# Recognition of a signal peptidase by a minibinder

The target was signal peptidase I from Enterococcus termitis.

Target sequence: MREKLKTGEYVLVNHLAKPVRFSVIFFKLPNSKEKSMMRIVGMPGERIKYVDNELYINDQLVSEPFLSLKAITNYKEESVITENFDSKEILGTNNGIIPKGKYLVLGDNRNYATDSRYFGVIDECLLIGTVIKIEE

Starting binder sequence: NIIILTDDPENLAEDIDEIAKMLGVPGKEGKIPAFVMNEELKEKAIKILKDEGYPIKDEDVRVMSEEEAIKEVKKLI

Predicted complex (target, then binder):
């Protein structure tokens, strides 16, 4: 996380609610004592695919919220490009389908993040809370 | 500043410290205007934060929904 909060800005971390697609979550890394903060891209029951930097969820094209990326990282110099992948390649999916109680997460610095593309989908028991930036 | 809404306060201080580090903001030095828990957990949260050195007063921990917490934080800005 590179961008410092501005004076008067607040971050709300909600441990009480289930996340929705594109939520930023604070969670435990699998098989580690370390924690991380990443964005949910795949929800339970979904198949995820990137083709030519476009996100497909269950074969439907879905726009990504670039404003959230600016709020968390300074990525404009790093090109926000997600290389092609299919959730069939992701550890812990059921022939590409994300199981109940699990999520597929990607770091906002797509080319530099060690995320679900490496450690697989994460179990909801590893989720600690959702992170919301509150602005004027 | 970091606001945490939790129903499980046992790791609250550690989580605040780690989130603050990840976001590049002051943790313990920041104002903590609201925690949304049920009333039973309010005393636990206050105790845990005070034991970990957070400068928190009883009135800083409030029971409210996420929507209410966002509204209250916006009043501080």
């Amino acid at each position: 996380m590179r961008e410092k909060l501005k004076t008067g800005e607040y971050v709300l971390v909600n441990h009480l609610a289930k996340p929705v697609r594109f939520s930023v979550i604070f969670f435990k890394l699998p098989n580690s004592k370390e924690k991380s903060m990443m964005r949910i891209v795949g929800m339970p029951g979904e198949r995820i695919k990137y083709v030519d930097n476009e996100l497909y969820i269950n074969d439907q094209l879905v726009s990504e919220p670039f404003l959230s990326l600016k709020a968390i990282t300074n990525y404009k110099e790093e090109s926000v490009i997600t290389e092609n992948f299919d959730s069939k390649e992701i550890l812990g999916t059921n022939n590409g389908i994300i199981p109940k109680g699990k999520y597929l997460v990607l770091g906002d610095n797509r080319n530099y993040a060690t995320d679900s593309r490496y450690f697989g989908v994460i179990d909801e028991c590893l989720l600690i809370g959702t992170v919301i930036k509150i602005e004027e | 500043n970091i606001i945490i809404l939790t129903d499980d306060p046992e790791n609250l201080a550690e989580d605040i410290d780690e989130i603050a580090k990840m976001l590049g903001v002051p943790g313990k030095e920041g104002k903590i205007p609201a925690f949304v828990m049920n009333e039973e957990l309010k005393e636990k949260a206050i105790k845990i934060l005070k034991d970990e050195g957070y400068p928190i007063k009883d009135e800083d921990v409030r029971v409210m929904s996420e929507e209410e917490a966002i509204k209250e934080v916006k009043k501080l800005i």

All structures were computed, as was every verdict on whether binding rose, fell or held; nothing was measured.

## The helical contacts

Round 1 combined E18D, I70V and K74I. The binder's Glu18 had rested on target Phe26 and formed a salt bridge with Lys35, while its Ile70 touched target Leu12 and its Lys74 grazed target Ile134. Predicted affinity decreased, and the starting design remained the incumbent. No reliable pose emerged to show which replacement mattered.

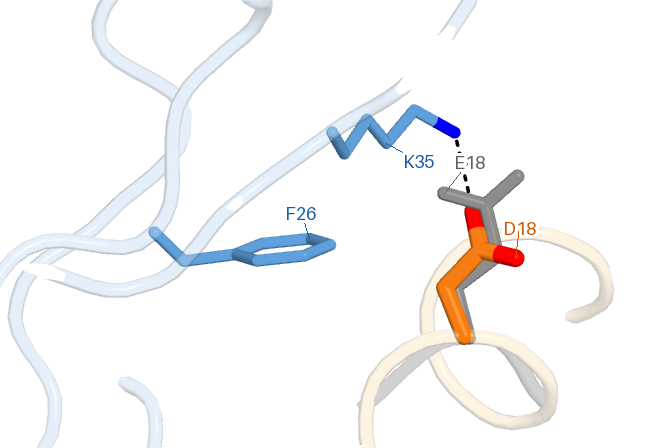
E18D beside target Phe26 and Lys35, with the old side chain gray, the new one orange and target residues blue. Only one of the repeated predictions is pictured each time, with dashes for its possible hydrogen bonds; the text goes by what most predictions agree on, which may be fewer bonds.

In round 2, E14Q and L23N altered the binder's first helix, where Glu14 had paired with target Lys35 and Leu23 lay against target Val11 and Met37. The variant was less likely to bind, by the model. Its placement was uncertain, but removing a charge or putting an amide in a nonpolar patch could each have been costly.

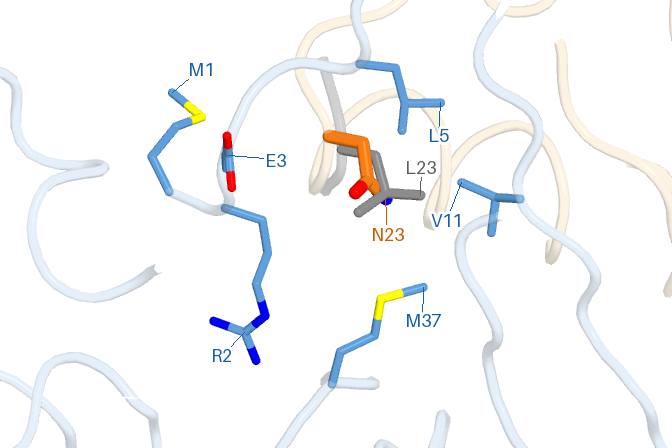
L23N near target Leu5, Val11 and Met37.

Round 3 made I19V, E66I and L76A. Binder Ile19 had contacted target Val13, Phe26 and Met37; binder Glu66 had hydrogen-bonded to target Asn14; and binder Leu76 had leaned on target Tyr10. The set was predicted to impair binding. No dependable complex resulted, though two side chains had shrunk and the third could no longer hydrogen-bond.

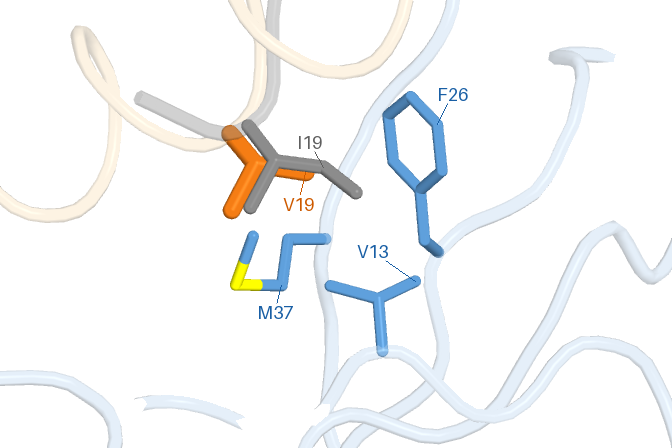
I19V with target Val13, Phe26 and Met37.

Round 4 introduced I19K, A20V and P33F. Of these binder residues, only Ile19 had steadily touched the target, at Val13, Phe26 and Met37. Predicted binding was reduced. Burying a lysine in that hydrophobic patch was a plausible cause, but the pose was unresolved and the other replacements might have disturbed the fold.

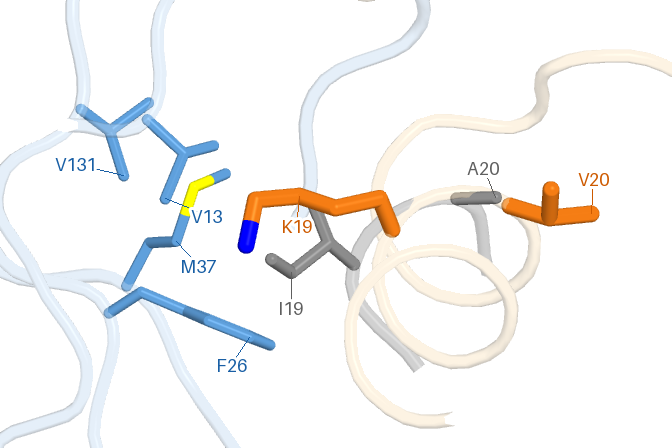
I19K and A20V near target Val13, Phe26, Met37 and Val131.

## The paired strand and its flanks

Round 5 brought together T6R, E66G and I77M. The binder's Thr6 and Glu66 had hydrogen-bonded to target His15 and Asn14, respectively, and its Ile77 had touched target Tyr10 and Glu136. These replacements were expected to reduce affinity. The model could not place the variant with confidence, leaving the cause open.

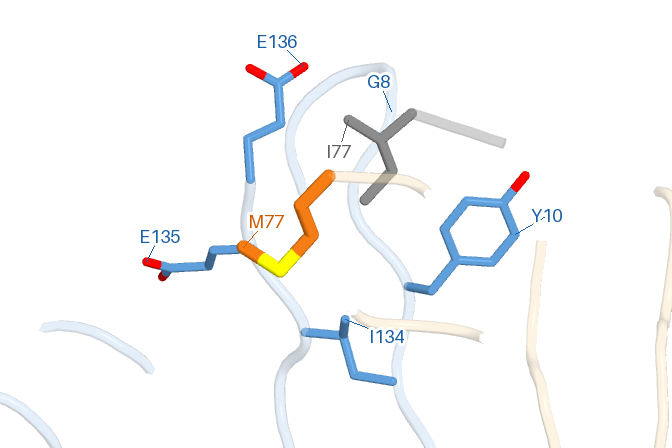
I77M, laid onto the earlier design's pose, near target Tyr10, Ile134 and Glu136.

In round 6, N1G and L5I changed the binder's first strand. Its Asn1 had touched and hydrogen-bonded to target Tyr10 and paired with the Val11 backbone; its Leu5 had paired with target Val13 and His15 while touching Asn14 and Leu16. Predicted affinity increased greatly, making this variant the incumbent. Gly1 now formed backbone hydrogen bonds with both target Glu9 and Val11, and Ile5 kept its pairing while packing against target Leu12 and Asn14. Extended pairing and the strand preference of β-branched isoleucine may both have helped.

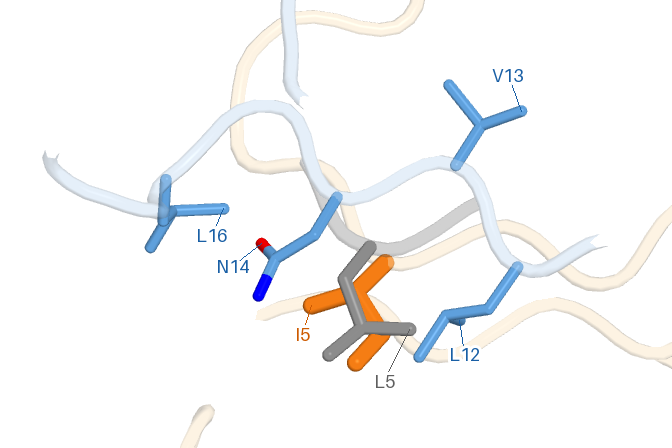
L5I among target Leu12, Val13, Asn14 and Leu16.

Round 7 tried G1N, I19V and M22I. Binder Gly1 had paired with target Glu9 and Val11, while binder Ile19 and Met22 shared target Phe26 and Met37, also touching Val13 and Ser36, respectively. The combination was predicted to impair binding. All three positions kept those partners and Asn1 added target Tyr10, so pairing with Glu9 did not require glycine. Binder Ile2, Ile3 and Val25 each lost a contact, perhaps reflecting a looser fit.

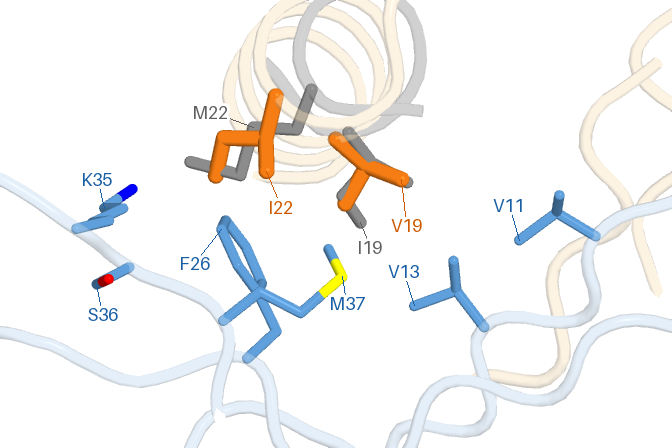
M22I and I19V against target Val13, Phe26, Ser36 and Met37.

Round 8 tested E18D alone, shortening the binder glutamate that met target Phe26 and Lys35. Predicted binding was essentially unchanged, and the incumbent stayed. Aspartate preserved both the packing and the salt bridge, suggesting that either acid could reach.

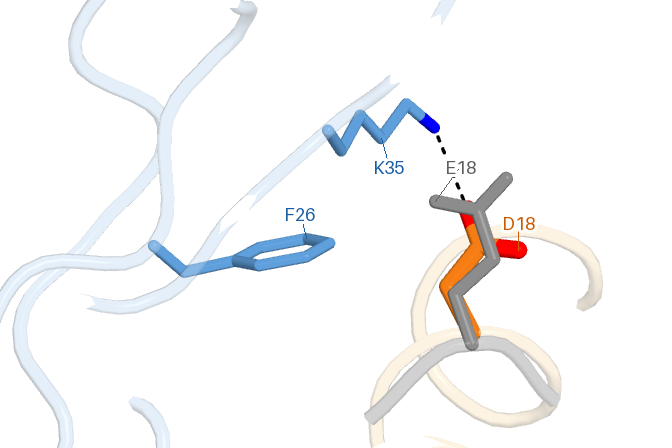
E18D next to target Phe26 and Lys35.

Round 9 combined I4T, V25M and I77V, at binder residues that had touched target Val13, Glu9 and Ile134, respectively. Predicted binding was improved, and all three passed into the new incumbent. Thr4 lay against target His15, Met25 reached target Val11, and Val77 stayed on target Ile134. Methionine's length may have extended the hydrophobic cover, although no replacement was tested separately.

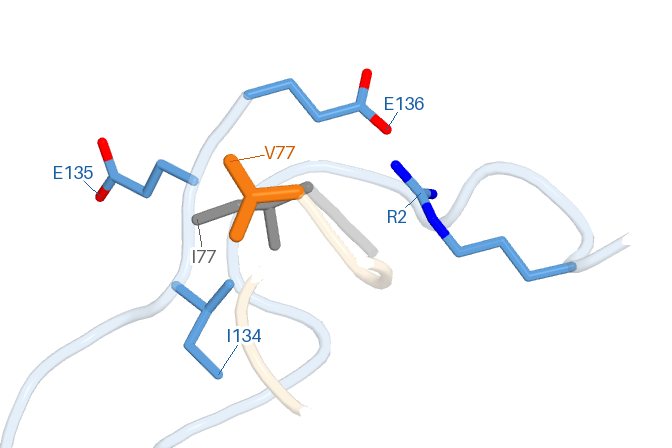
I77V near target Arg2, Ile134, Glu135 and Glu136.

In round 10, I2R replaced a binder isoleucine that only brushed target Val11 and Val13. Predicted affinity decreased sharply. Arg2 made only glancing contact with target Tyr10 and Val11, so the contacts explained little. A charge beside nonpolar residues, or poorer support for the binder's own fold, might have been responsible.

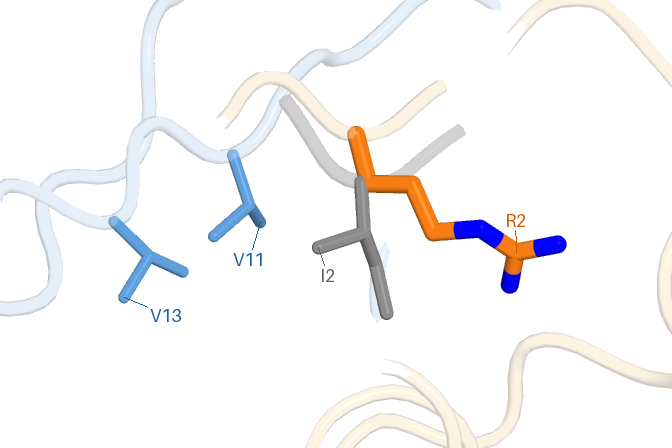
I2R beside target Val11 and Val13.

## The surface from Tyr10 to Leu16

Round 11 made the single replacement E66D. Binder Glu66 had hydrogen-bonded to target Asn14 and rested on Leu16. The variant was far less likely to bind, by the model. Asp66 still touched Leu16 but lost the hydrogen bond, probably because its carboxylate fell short. The shortening tolerated at binder position 18 was therefore costly here.

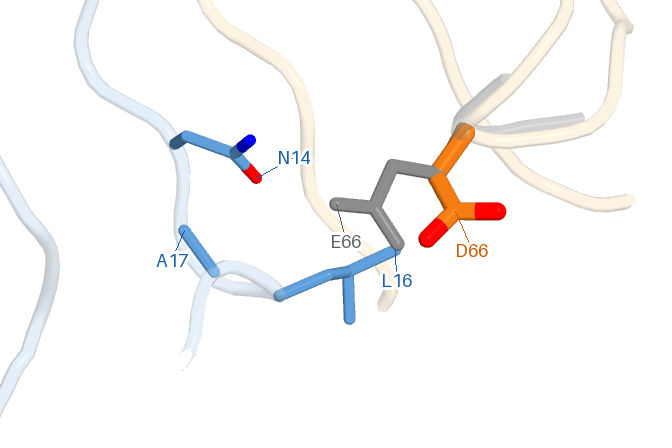
E66D with target Asn14, Leu16 and Ala17.

Round 12 paired I2L with I19M. Binder Ile2 had skimmed target Val11 and Val13, and binder Ile19 had sat against target Val13, Phe26 and Met37. The pair was expected to reduce affinity. Leu2 packed on target Val11 and Met19 kept the same partners, so lost contacts did not explain the result; side-chain shape may have mattered.

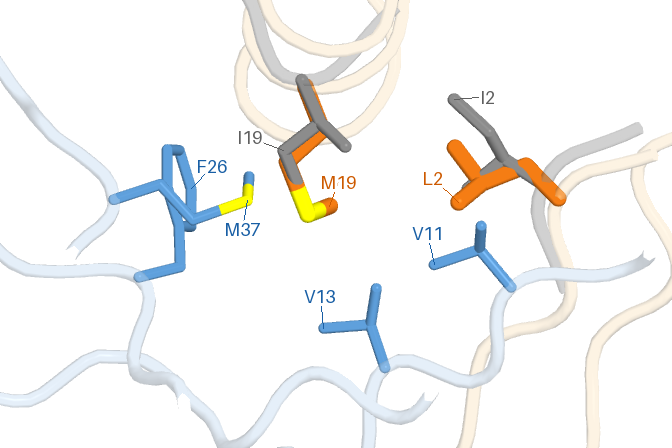
I19M and I2L near target Val11, Val13, Phe26 and Met37.

Round 13 applied G1W, I5S and E66L. Binder Gly1 and Ile5 had paired with the target strand, Ile5 also covering target Leu12, Asn14 and Leu16, and binder Glu66 had engaged the latter two. Predicted binding was greatly reduced, with no trustworthy pose. Serine offered little nonpolar surface, leucine could not hydrogen-bond to Asn14, and tryptophan added bulk; any might have contributed.

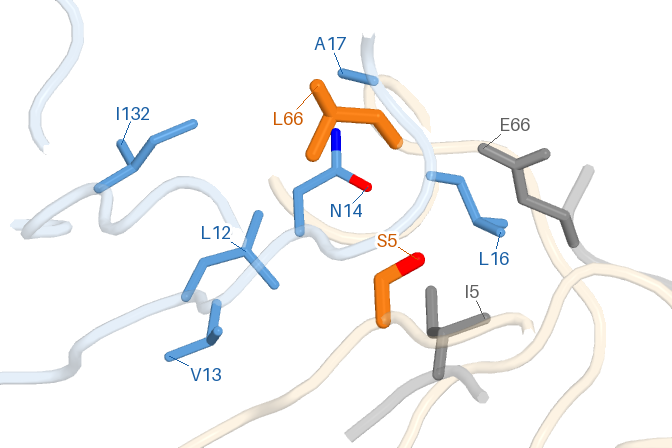
I5S and E66L near target Leu12, Val13, Asn14 and Leu16.

In round 14, the replacements were I3L and M25V. Binder Ile3 had touched target Tyr10 and Leu12 and paired with Val11 and Val13, while binder Met25 contacted target Val11. Predicted affinity decreased steeply. Leu3 retained its partners, but Val25 touched target Leu5 instead of Val11, and binder Leu23 and Leu76 lost target Met37 and Leu5, respectively. This fitted a role for methionine's reach, though leucine's different shape could also have been at fault.

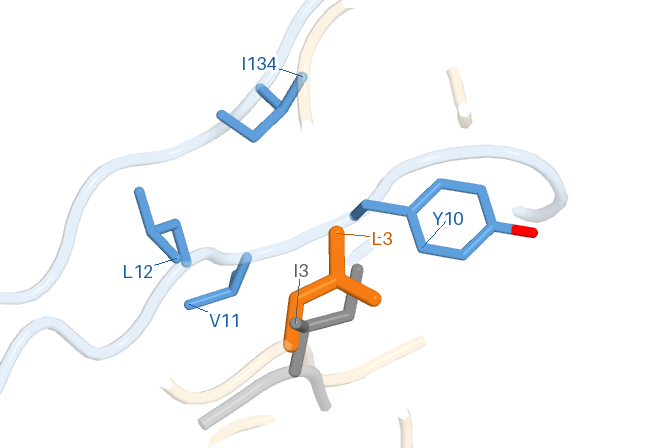
I3L with target Tyr10, Val11, Leu12 and Ile134.

Round 15 joined E18D to E66R. Binder Glu18 had lain on target Phe26, and binder Glu66 had hydrogen-bonded to target Asn14 while touching Leu16. Together they were predicted to impair binding severely. Asp18 kept Phe26 and formed a salt bridge with target Lys35, but Arg66 held only Leu16, and binder Thr4 and Thr6 each lost an interaction with target His15. Since E18D had been neutral in an earlier incumbent, arginine was the likelier cause.

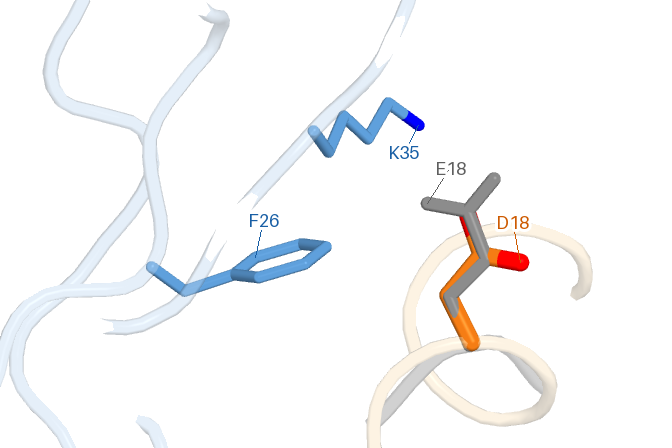
E18D alongside target Phe26 and Lys35.

Round 16 tested T4W, at the binder threonine that rested on target His15. Predicted binding was reduced. Trp4 touched target Val13 instead, while binder Ile19 lost target Met37 and binder Met25 shifted from target Val11 to Leu5. The large ring apparently disturbed the neighboring packing.

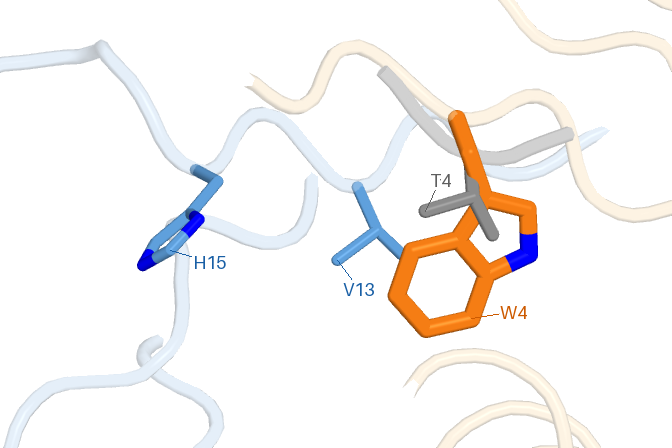
T4W beside target Val13 and His15.

Round 17 made I3A, trimming the binder isoleucine that touched target Tyr10 and Leu12 and paired with Val11 and Val13. The replacement was expected to enhance affinity, and it entered the incumbent. Ala3 gave up the side-chain contacts but kept the backbone pairing, and binder Lys31 and Pro33 now met target Tyr10. The smaller residue may have made room for that loop to settle against the ring.

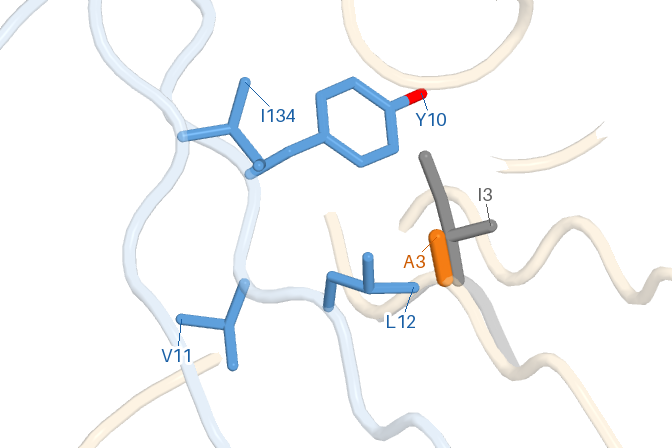
I3A near target Tyr10, Val11, Leu12 and Ile134.

## The interface as a whole

The design from round 17 was the best overall, carrying N1G, I3A, I4T, L5I, V25M and I77V. It had a confidently modelled interface and was far more likely to bind than the starting design, by the model.

Final binder sequence: GIATITDDPENLAEDIDEIAKMLGMPGKEGKIPAFVMNEELKEKAIKILKDEGYPIKDEDVRVMSEEEAIKEVKKLV

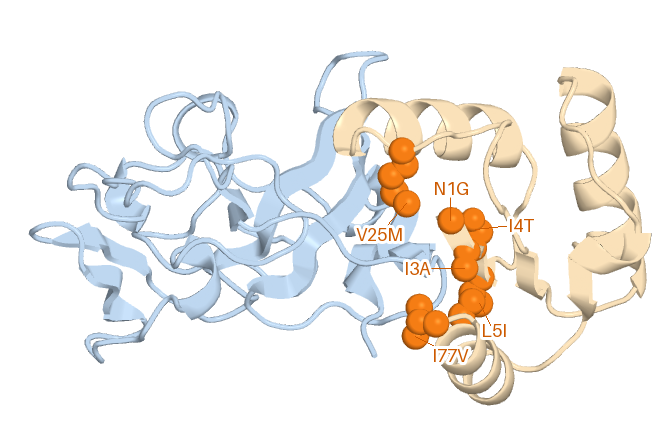
The final complex, with the target pale blue, the binder pale orange and side chains that differ from the start as orange spheres.

The predictions favored a binder strand paired backbone to backbone with target Glu9, Val11, Val13 and His15. Along that strand they favored a small residue at position 3 and, as parts of combined changes, Gly1, Thr4 near target His15 and Ile5 over target Leu12, Asn14 and Leu16. Isoleucine remained preferred at binder position 2 despite its slight contact.

Beside the strand, the favored design covered target Val11, Val13, Phe26 and Met37 with hydrophobic Ile19, Met22, Leu23 and Met25, and placed acids near target Lys35; position 18 accepted either length. On the other flank, binder Glu66 supplied the reach to hydrogen-bond with target Asn14, while nonpolar Val73, Leu76 and Val77 covered the patch around target Tyr10 and Ile134.

The predictions argued most clearly against arginine at binder position 2, tryptophan at 4 and aspartate at 66. Every other variant lacking Glu66, and every one lacking Ile19, also fared worse, although those carried additional replacements.